Researcher: How does this starting minibinder sit on its target, an SCP2 domain-containing protein from Actinomycetota?

Target sequence: MPYFEDIDVFYDLLVGVFDELMQDPAIRQKALDSSLLVQFVYREPEGEYWIDCRGDEVKVYPGGPPEEMTPDAVMTMELDTAHAFWCGQLNLLGALSSGEIEAEGSMPRLLKMLPVIKPAYAVYIKLLGEKGLEDLIIEEEED

Starting binder: MSRRERRERRRFARFLRRAFRRFMRAFGLNPRVARAVAELFAEALEEGADEDEVYEMLEVLLSPDMYEFIRSQ

Predicted structure:
Amino acid sequence: MPYFEDIDVFYDLLVGVFDELMQDPAIRQKALDSSLLVQFVYREPEGEYWIDCRGDEVKVYPGGPPEEMTPDAVMTMELDTAHAFWCGQLNLLGALSSGEIEAEGSMPRLLKMLPVIKPAYAVYIKLLGEKGLEDLIIEEEED
Amino acid sequence: MSRRERRERRRFARFLRRAFRRFMRAFGLNPRVARAVAELFAEALEEGADEDEVYEMLEVLLSPDMYEFIRSQ
Repeated sequence: MPYFEDIDVFYDLLVGVFDELMQDPAIRQKALDSSLLVQFVYREPEGEYWIDCRGDEVKVYPGGPPEEMTPDAVMTMELDTAHAFWCGQLNLLGALSSGEIEAEGSMPRLLKMLPVIKPAYAVYIKLLGEKGLEDLIIEEEED
Repeated sequence: MSRRERRERRRFARFLRRAFRRFMRAFGLNPRVARAVAELFAEALEEGADEDEVYEMLEVLLSPDMYEFIRSQ
């Protein structure tokens, strides 16, 4: 069974994550320095989420942008894979290697966003708890 | 960036390429993906990323076991 039956719940979590991250000027500037427009395409349930760092502020578009846009990079995955990623529990290199995540476009520029992503894990887990979704938290297995 | 800094970054880039080749074999990764990732990190170093920044990126990209493998090389 998927982690989310209603993708709007996942959208609200990500909006909250980016709202919190963008309050840190250093994190915000790293995102803006990328100048990327990234599209995430989800399956099961179907949906999309865009992150737009091209202007003077970071914008997010749950469900898609209000107008037609051409992304610099497209990442396609199951929604459960995206959830594992934001919990900090996805083997990202393994997922890219196996095709669990399909990546197209500007991969070198995407690497510059990786340090922006690491602080997000704690925020995402915090928001899951605050929304009464603590049962969805994926924890690292002990070594 | 000074001449010394460029040499250090090139040395680290060579280290990463070698480590990823061993890493690819050890973990059975798709060779195209592993090579592309190693080359992307080499490019980041040429653009001015230092070792600490590269290891931060690797921590996001790799599982803990994979990360420790790279660190031990």

Modeller: The structures and effects on binding all come from computation, with nothing measured. Binder helices 2 and 3 cover a hydrophobic patch that includes target Leu93, Met107, Pro108, Leu111 and Leu114. Binder Leu61 rests against target Leu92 and Leu93, and its backbone hydrogen-bonds to that of Leu93. Binder Glu47 and Glu59 form salt bridges with target Lys112 and Lys118, respectively.

Researcher: Taking substitutions in the binder in turn, what does Glu43Lys do?

Modeller: Predicted affinity is about the same, so the start remains the running best. Either side chain at this helix 2 position lies against target Pro108, suggesting that charge matters little here.

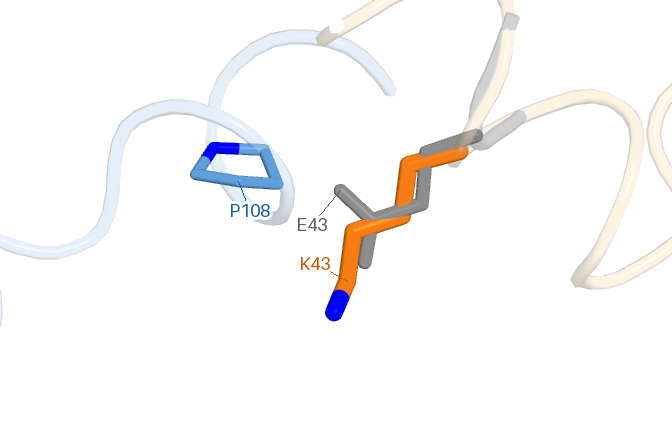
Glu43Lys beside target Pro108, with the old side chain gray, the new one orange and target residues blue. The close-ups each come from a single predicted structure, whose polar contacts are dashed; the description keeps to bonds found in a majority of the models.

Researcher: What about Leu40Ile, Leu61Ala and Asp65Ser together?

Modeller: This variant is predicted to bind more weakly and is dropped. It cannot be placed reliably on the target, so its contacts are unknown. Previously, Leu40 met target Met107 and Pro108, and Leu61 met target Leu92 and Leu93, while Asp65 had no consistent partner. Disturbed hydrophobic packing is plausible, but no single substitution can be blamed.

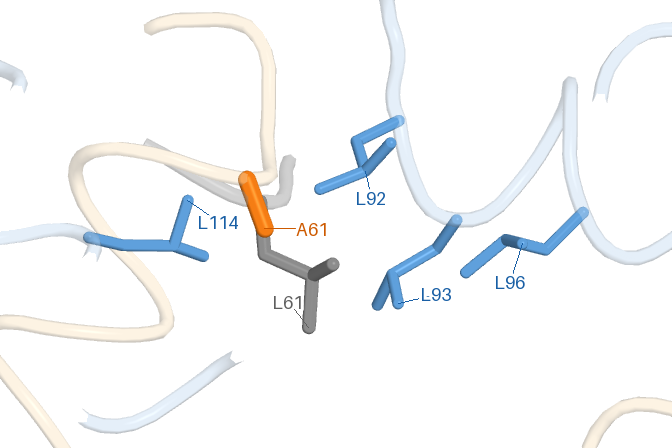
Leu61Ala with target Leu92, Leu93, Leu96 and Leu114.

Researcher: And Phe20Tyr, in helix 1?

Modeller: Affinity is expected to stay about level, and phenylalanine stays. It only grazes target Leu93, and tyrosine makes no lasting contact, so there is apparently little to lose.

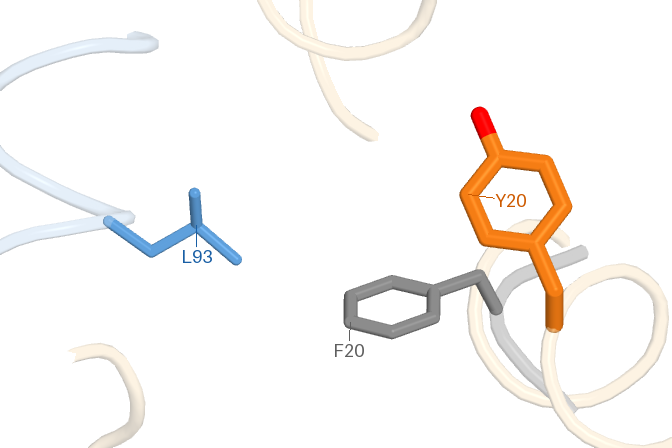
Phe20Tyr with target Leu93.

Researcher: How does Asp65Arg fare in helix 4?

Modeller: Predicted affinity hardly moves, so it is not kept. Neither residue steadily engages the target, which probably explains why reversing the charge is tolerated.

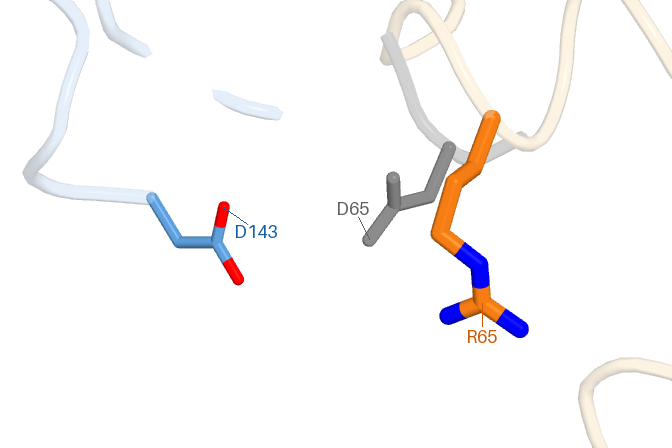
Asp65Arg with target Asp143.

Researcher: What happens with Met57Lys, in helix 3?

Modeller: It is expected to reduce affinity and is set aside. Methionine lies against target Leu114 and Pro115, whereas the lysine variant has no dependable modelled position. A charge may be hard to accommodate on that nonpolar surface, at least within the starting interface.

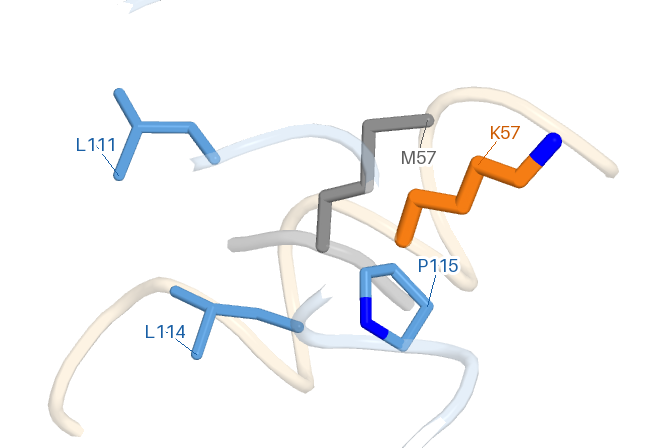
Met57Lys with target Leu111, Leu114 and Pro115.

Researcher: And Ala44Leu, in helix 2?

Modeller: This variant is predicted to bind far more tightly and becomes the running best. Alanine makes no consistent contact, but leucine reaches target Pro108, Leu111 and Lys112. The larger side chain probably fills unused space and buries nonpolar surface, which can include the hydrocarbon stem of a lysine.

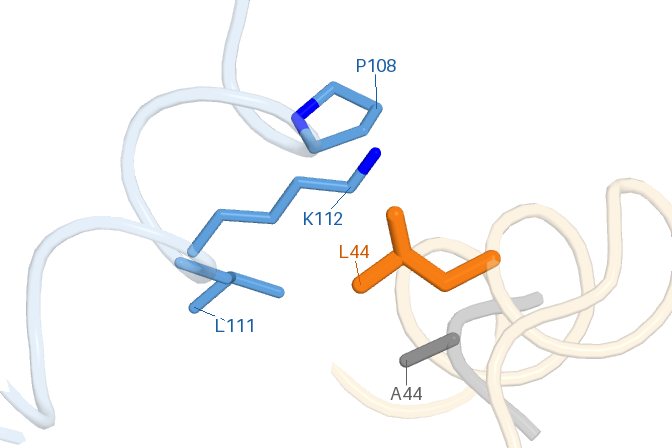
Ala44Leu with target Pro108, Leu111 and Lys112.

Researcher: With Leu44 in place, what does Leu29Val do?

Modeller: Predicted affinity is lower, so leucine stays. From the loop after helix 1, it leans on target Leu93, while valine merely brushes target Ser97. Valine seems too short to preserve that hydrophobic contact.

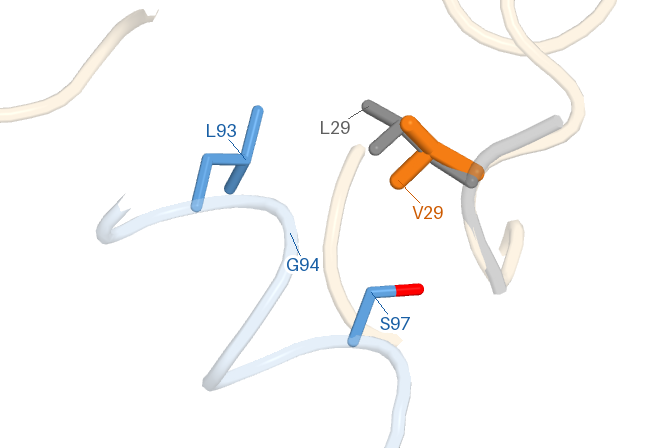
Leu29Val with target Leu93, Gly94 and Ser97.

Researcher: What about Ser63Thr, in the loop after helix 3?

Modeller: It is predicted to bind far more weakly and is discarded. Serine sits against target Asn91, whereas threonine only skims Asn91 and Gly94. Binder Asn30 also loses its packing and backbone hydrogen bond with target Ser97. The extra methyl group may shift how the binder sits, with effects beyond its own loop.

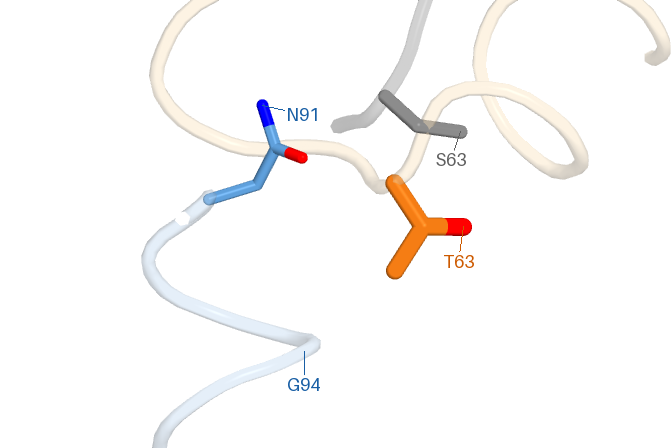
Ser63Thr with target Asn91 and Gly94.

Researcher: How does Glu43Leu compare?

Modeller: It is expected to reduce affinity, so glutamate stays. Glutamate here grazes target Pro108, and leucine grazes Pro108 and Lys112. Since lysine was tolerated, losing the negative charge seems an insufficient explanation. This partly exposed position may prefer a polar tip.

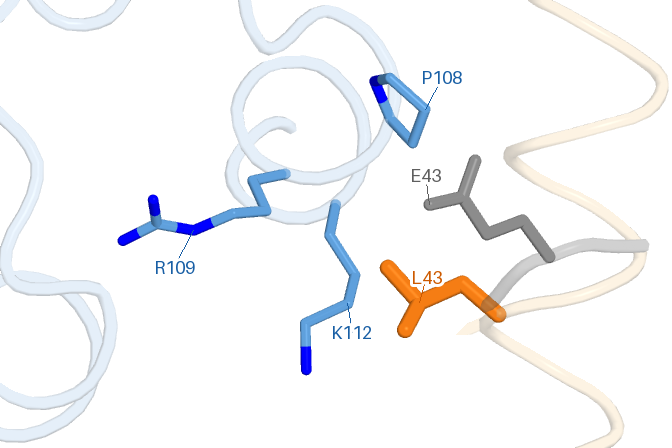
Glu43Leu with target Pro108, Arg109 and Lys112.

Researcher: And Leu40Gly, in helix 2?

Modeller: Predicted affinity is much higher, making this the running best. Leucine presses against target Met107, Pro108 and Leu111, which glycine scarcely contacts. Meanwhile, binder Val37, Glu43 and Met57 gain contact with target Met107, Pro108 and Leu114, respectively, though some other packing is lost. Glycine usually destabilizes helices, but removing bulk here may let the neighbours settle closer.

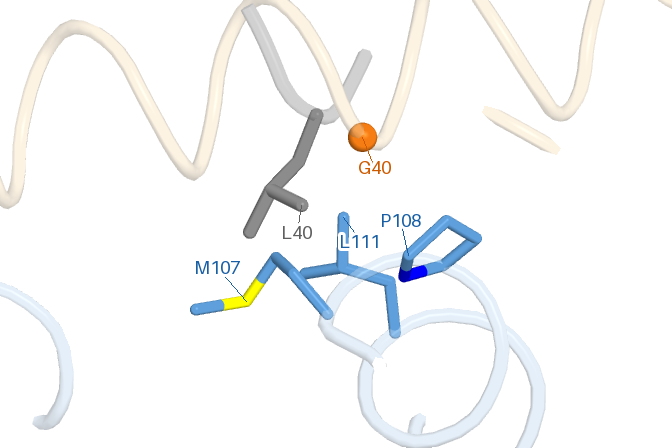
Leu40Gly with target Met107, Pro108 and Leu111.

Researcher: Carrying Gly40 and Leu44 forward, what do Gly28Arg, Glu43Asp and Leu61Ala do?

Modeller: The variant is predicted to bind more weakly and is dropped. Loop position 28 still brushes target Ser97, and position 43 still meets target Pro108. Ala61 keeps the backbone hydrogen bond but loses leucine's packing against target Leu92 and Leu93. That loss is a plausible cause, though it is not isolated.

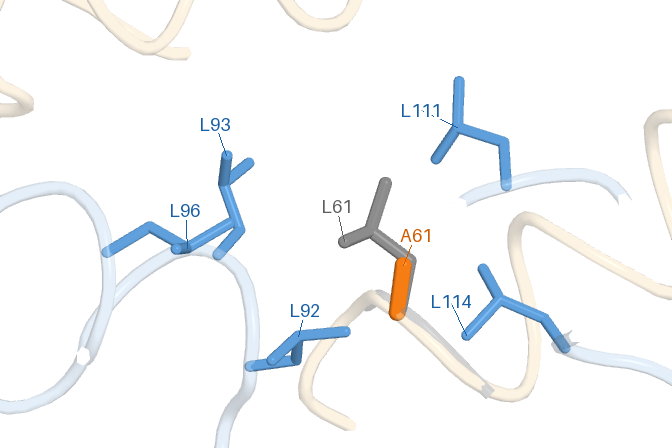
Leu61Ala with target Leu92, Leu93, Leu96, Leu111 and Leu114.

Researcher: What about Ala36Arg, Met57Lys and Glu59Arg?

Modeller: Predicted affinity is essentially unchanged, and the running best stands. In helix 2, Ala36 only grazes target Met107, while arginine lies against it and hydrogen-bonds to the backbone of target Ala103 and Gly105. Arg59 replaces the salt bridge to target Lys118 with a nearby like charge, so gains and losses may cancel. Lys57 keeps methionine's contacts with target Leu111, Lys112, Leu114 and Pro115, suggesting that its earlier cost depends on context or is masked here.

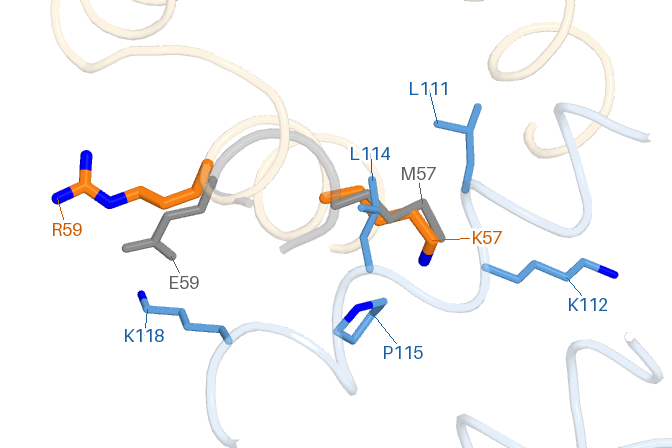
Met57Lys and Glu59Arg with target Leu111, Lys112, Leu114, Pro115 and Lys118.

Researcher: What does Leu61Arg do alone?

Modeller: It is expected to reduce affinity sharply, so leucine stays. Arginine lies against target Leu114 and Lys118, giving up both the packing with target Leu92 and Leu93 and the backbone hydrogen bond. Its charged group probably cannot settle into the hydrophobic site that leucine occupies.

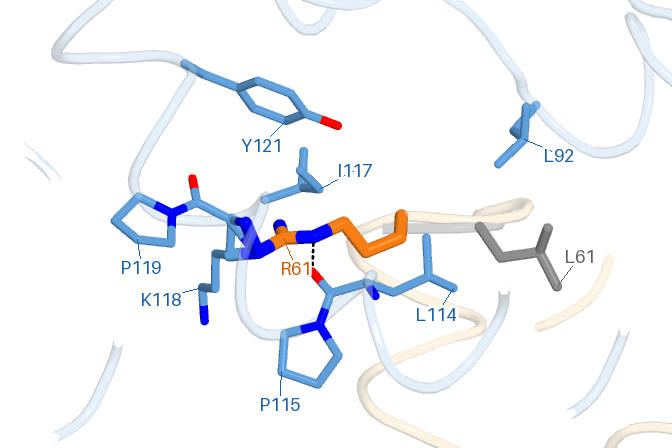
Leu61Arg with target residues including Leu92, Leu114 and Lys118.

Researcher: And Val37Leu, Phe41Met and Leu61Val together?

Modeller: Predicted affinity is lower, and none is kept. In helix 2, positions 37 and 41 still meet target Met107 and Leu111, respectively. Val61 retains its packing and hydrogen bond with target Leu93 but loses target Leu92. All remain hydrophobic, so shape probably matters, although the individual effects cannot be separated.

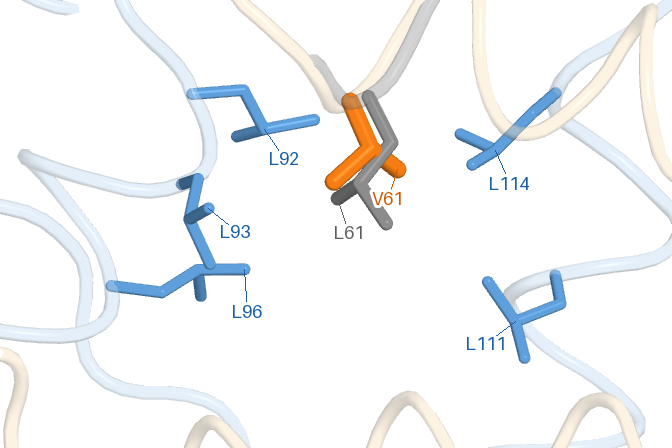
Leu61Val with target Leu92, Leu93, Leu96, Leu111 and Leu114.

Researcher: How do Gly40Leu, Glu43Met and Ser63Gln fare?

Modeller: This variant is predicted to bind far more weakly and is discarded. Leu40 regains close contact with target Met107, Pro108 and Leu111, Met43 stays against target Pro108, and Gln63 engages target Asn91 more fully than serine. However, binder Val33 and Val37 lose target Leu96 and Met107, respectively. Renewed crowding at position 40 would fit the earlier glycine result, but the other substitutions may contribute.

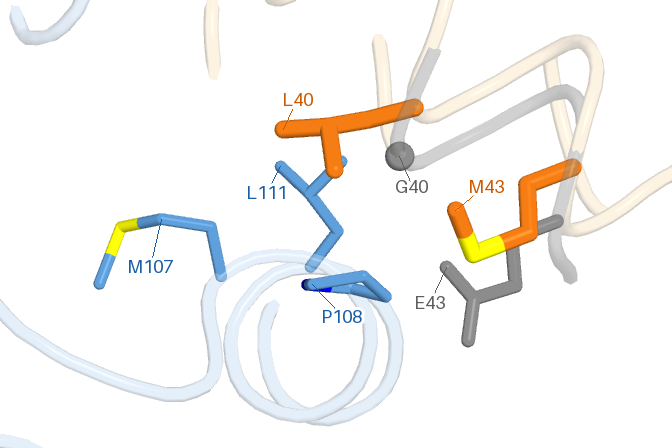
Gly40Leu and Glu43Met with target Met107, Pro108 and Leu111.

Researcher: What about Phe23Leu, Ala36Arg and Ala49Tyr?

Modeller: Together they are expected to enhance affinity, and the variant becomes the running best. Arg36 again replaces a glancing contact with packing against target Met107 and hydrogen bonds to the backbone of target Ala103 and Gly105. Tyr49, in a loop, reaches target Lys112, and Leu23, in helix 1, brushes target Leu93, where neither predecessor had a steady contact. Arginine suits backbone carbonyls, and an aromatic ring can lie along lysine, so both may help, but the credit belongs to the set.

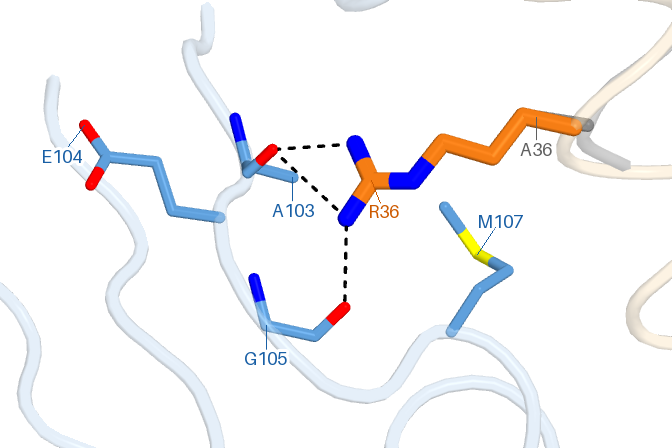
Ala36Arg with target Ala103, Glu104, Gly105 and Met107.

Researcher: From there, what does Leu23Val do?

Modeller: Predicted affinity stays about the same, and leucine is retained. Valine loses the faint contact with target Leu93, suggesting that position 23 contributes little. Binder Leu61 also loses target Leu92, so that contact alone may not be decisive.

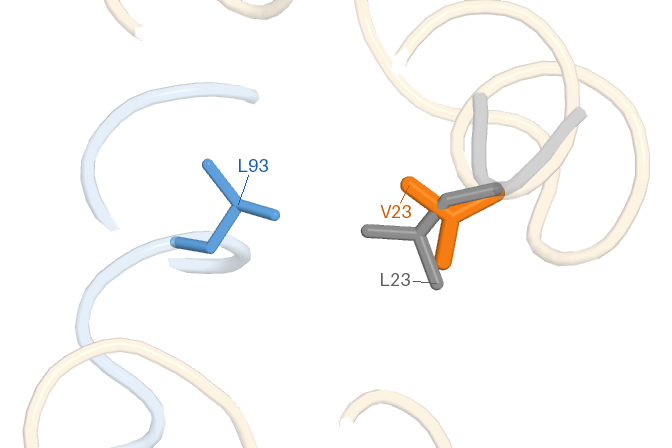
Leu23Val with target Leu93.

Researcher: And Arg35Ala, in helix 2?

Modeller: No appreciable change in affinity is predicted, so arginine stays. Neither residue holds a contact with the target, which probably explains the indifference.

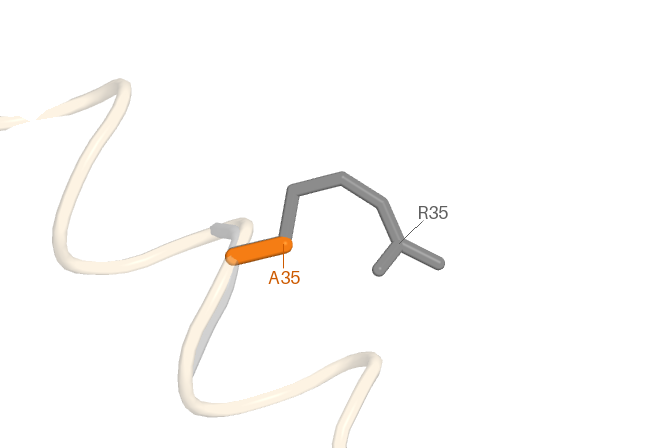
Arg35Ala, with no target residue near enough to be drawn.

Researcher: What happens with Phe41Ile, Tyr49Gln and Met66Thr?

Modeller: The variant is predicted to bind more weakly and is not kept. Positions 41 and 49 go from resting against target Leu111 and Lys112, respectively, to skimming them. In helix 4, Thr66 loses methionine's contacts with target Asn91 and Leu93. Binder Glu47 also loses its salt bridge to target Lys112. The smaller side chains probably cover the surface less well, though their separate costs are unknown.

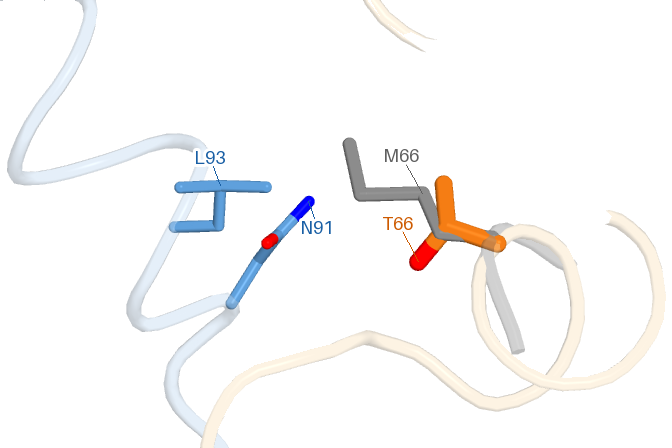
Met66Thr with target Asn91 and Leu93.

Researcher: Which design comes out best overall?

Modeller: The one carrying Phe23Leu, Ala36Arg, Leu40Gly, Ala44Leu and Ala49Tyr. It is predicted to bind far more tightly than the start, and its interface is modelled with confidence.

Final binder: MSRRERRERRRFARFLRRAFRRLMRAFGLNPRVARRVAEGFAELLEEGYDEDEVYEMLEVLLSPDMYEFIRSQ

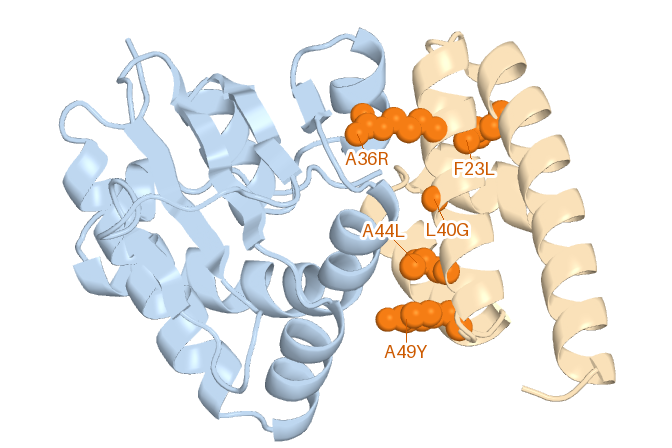
The final complex, with the target pale blue, the binder pale orange and side chains that differ from the start as orange spheres.

Researcher: So what does this target want from a binder?

Modeller: The predictions favor a hydrophobic face with bulk in particular places. The clearest evidence is on binder helix 2: leucine at 44 to reach target Pro108, Leu111 and Lys112, and glycine at 40, apparently to leave room. They also favor keeping binder Leu29 and Leu61 against target Leu93, a small serine at 63, and probably Met57 against target Leu114 and Pro115. Support for the hydrophobic binder residues Val37, Phe41 and Met66 comes only from combined substitutions.

Around that face, the favored design has Arg36 bonding to the target backbone, Tyr49 against target Lys112, and Glu47, Glu56 and Glu59 paired with target Lys112, Lys30 and Lys118, respectively, though none of these contributions is isolated. Binder positions 20, 23, 35 and 65 tolerate the single substitutions tried. The predictions argue against arginine at 61, threonine at 63, leucine at 40 or 43, and shortening the leucine at 29 or, less certainly, at 61.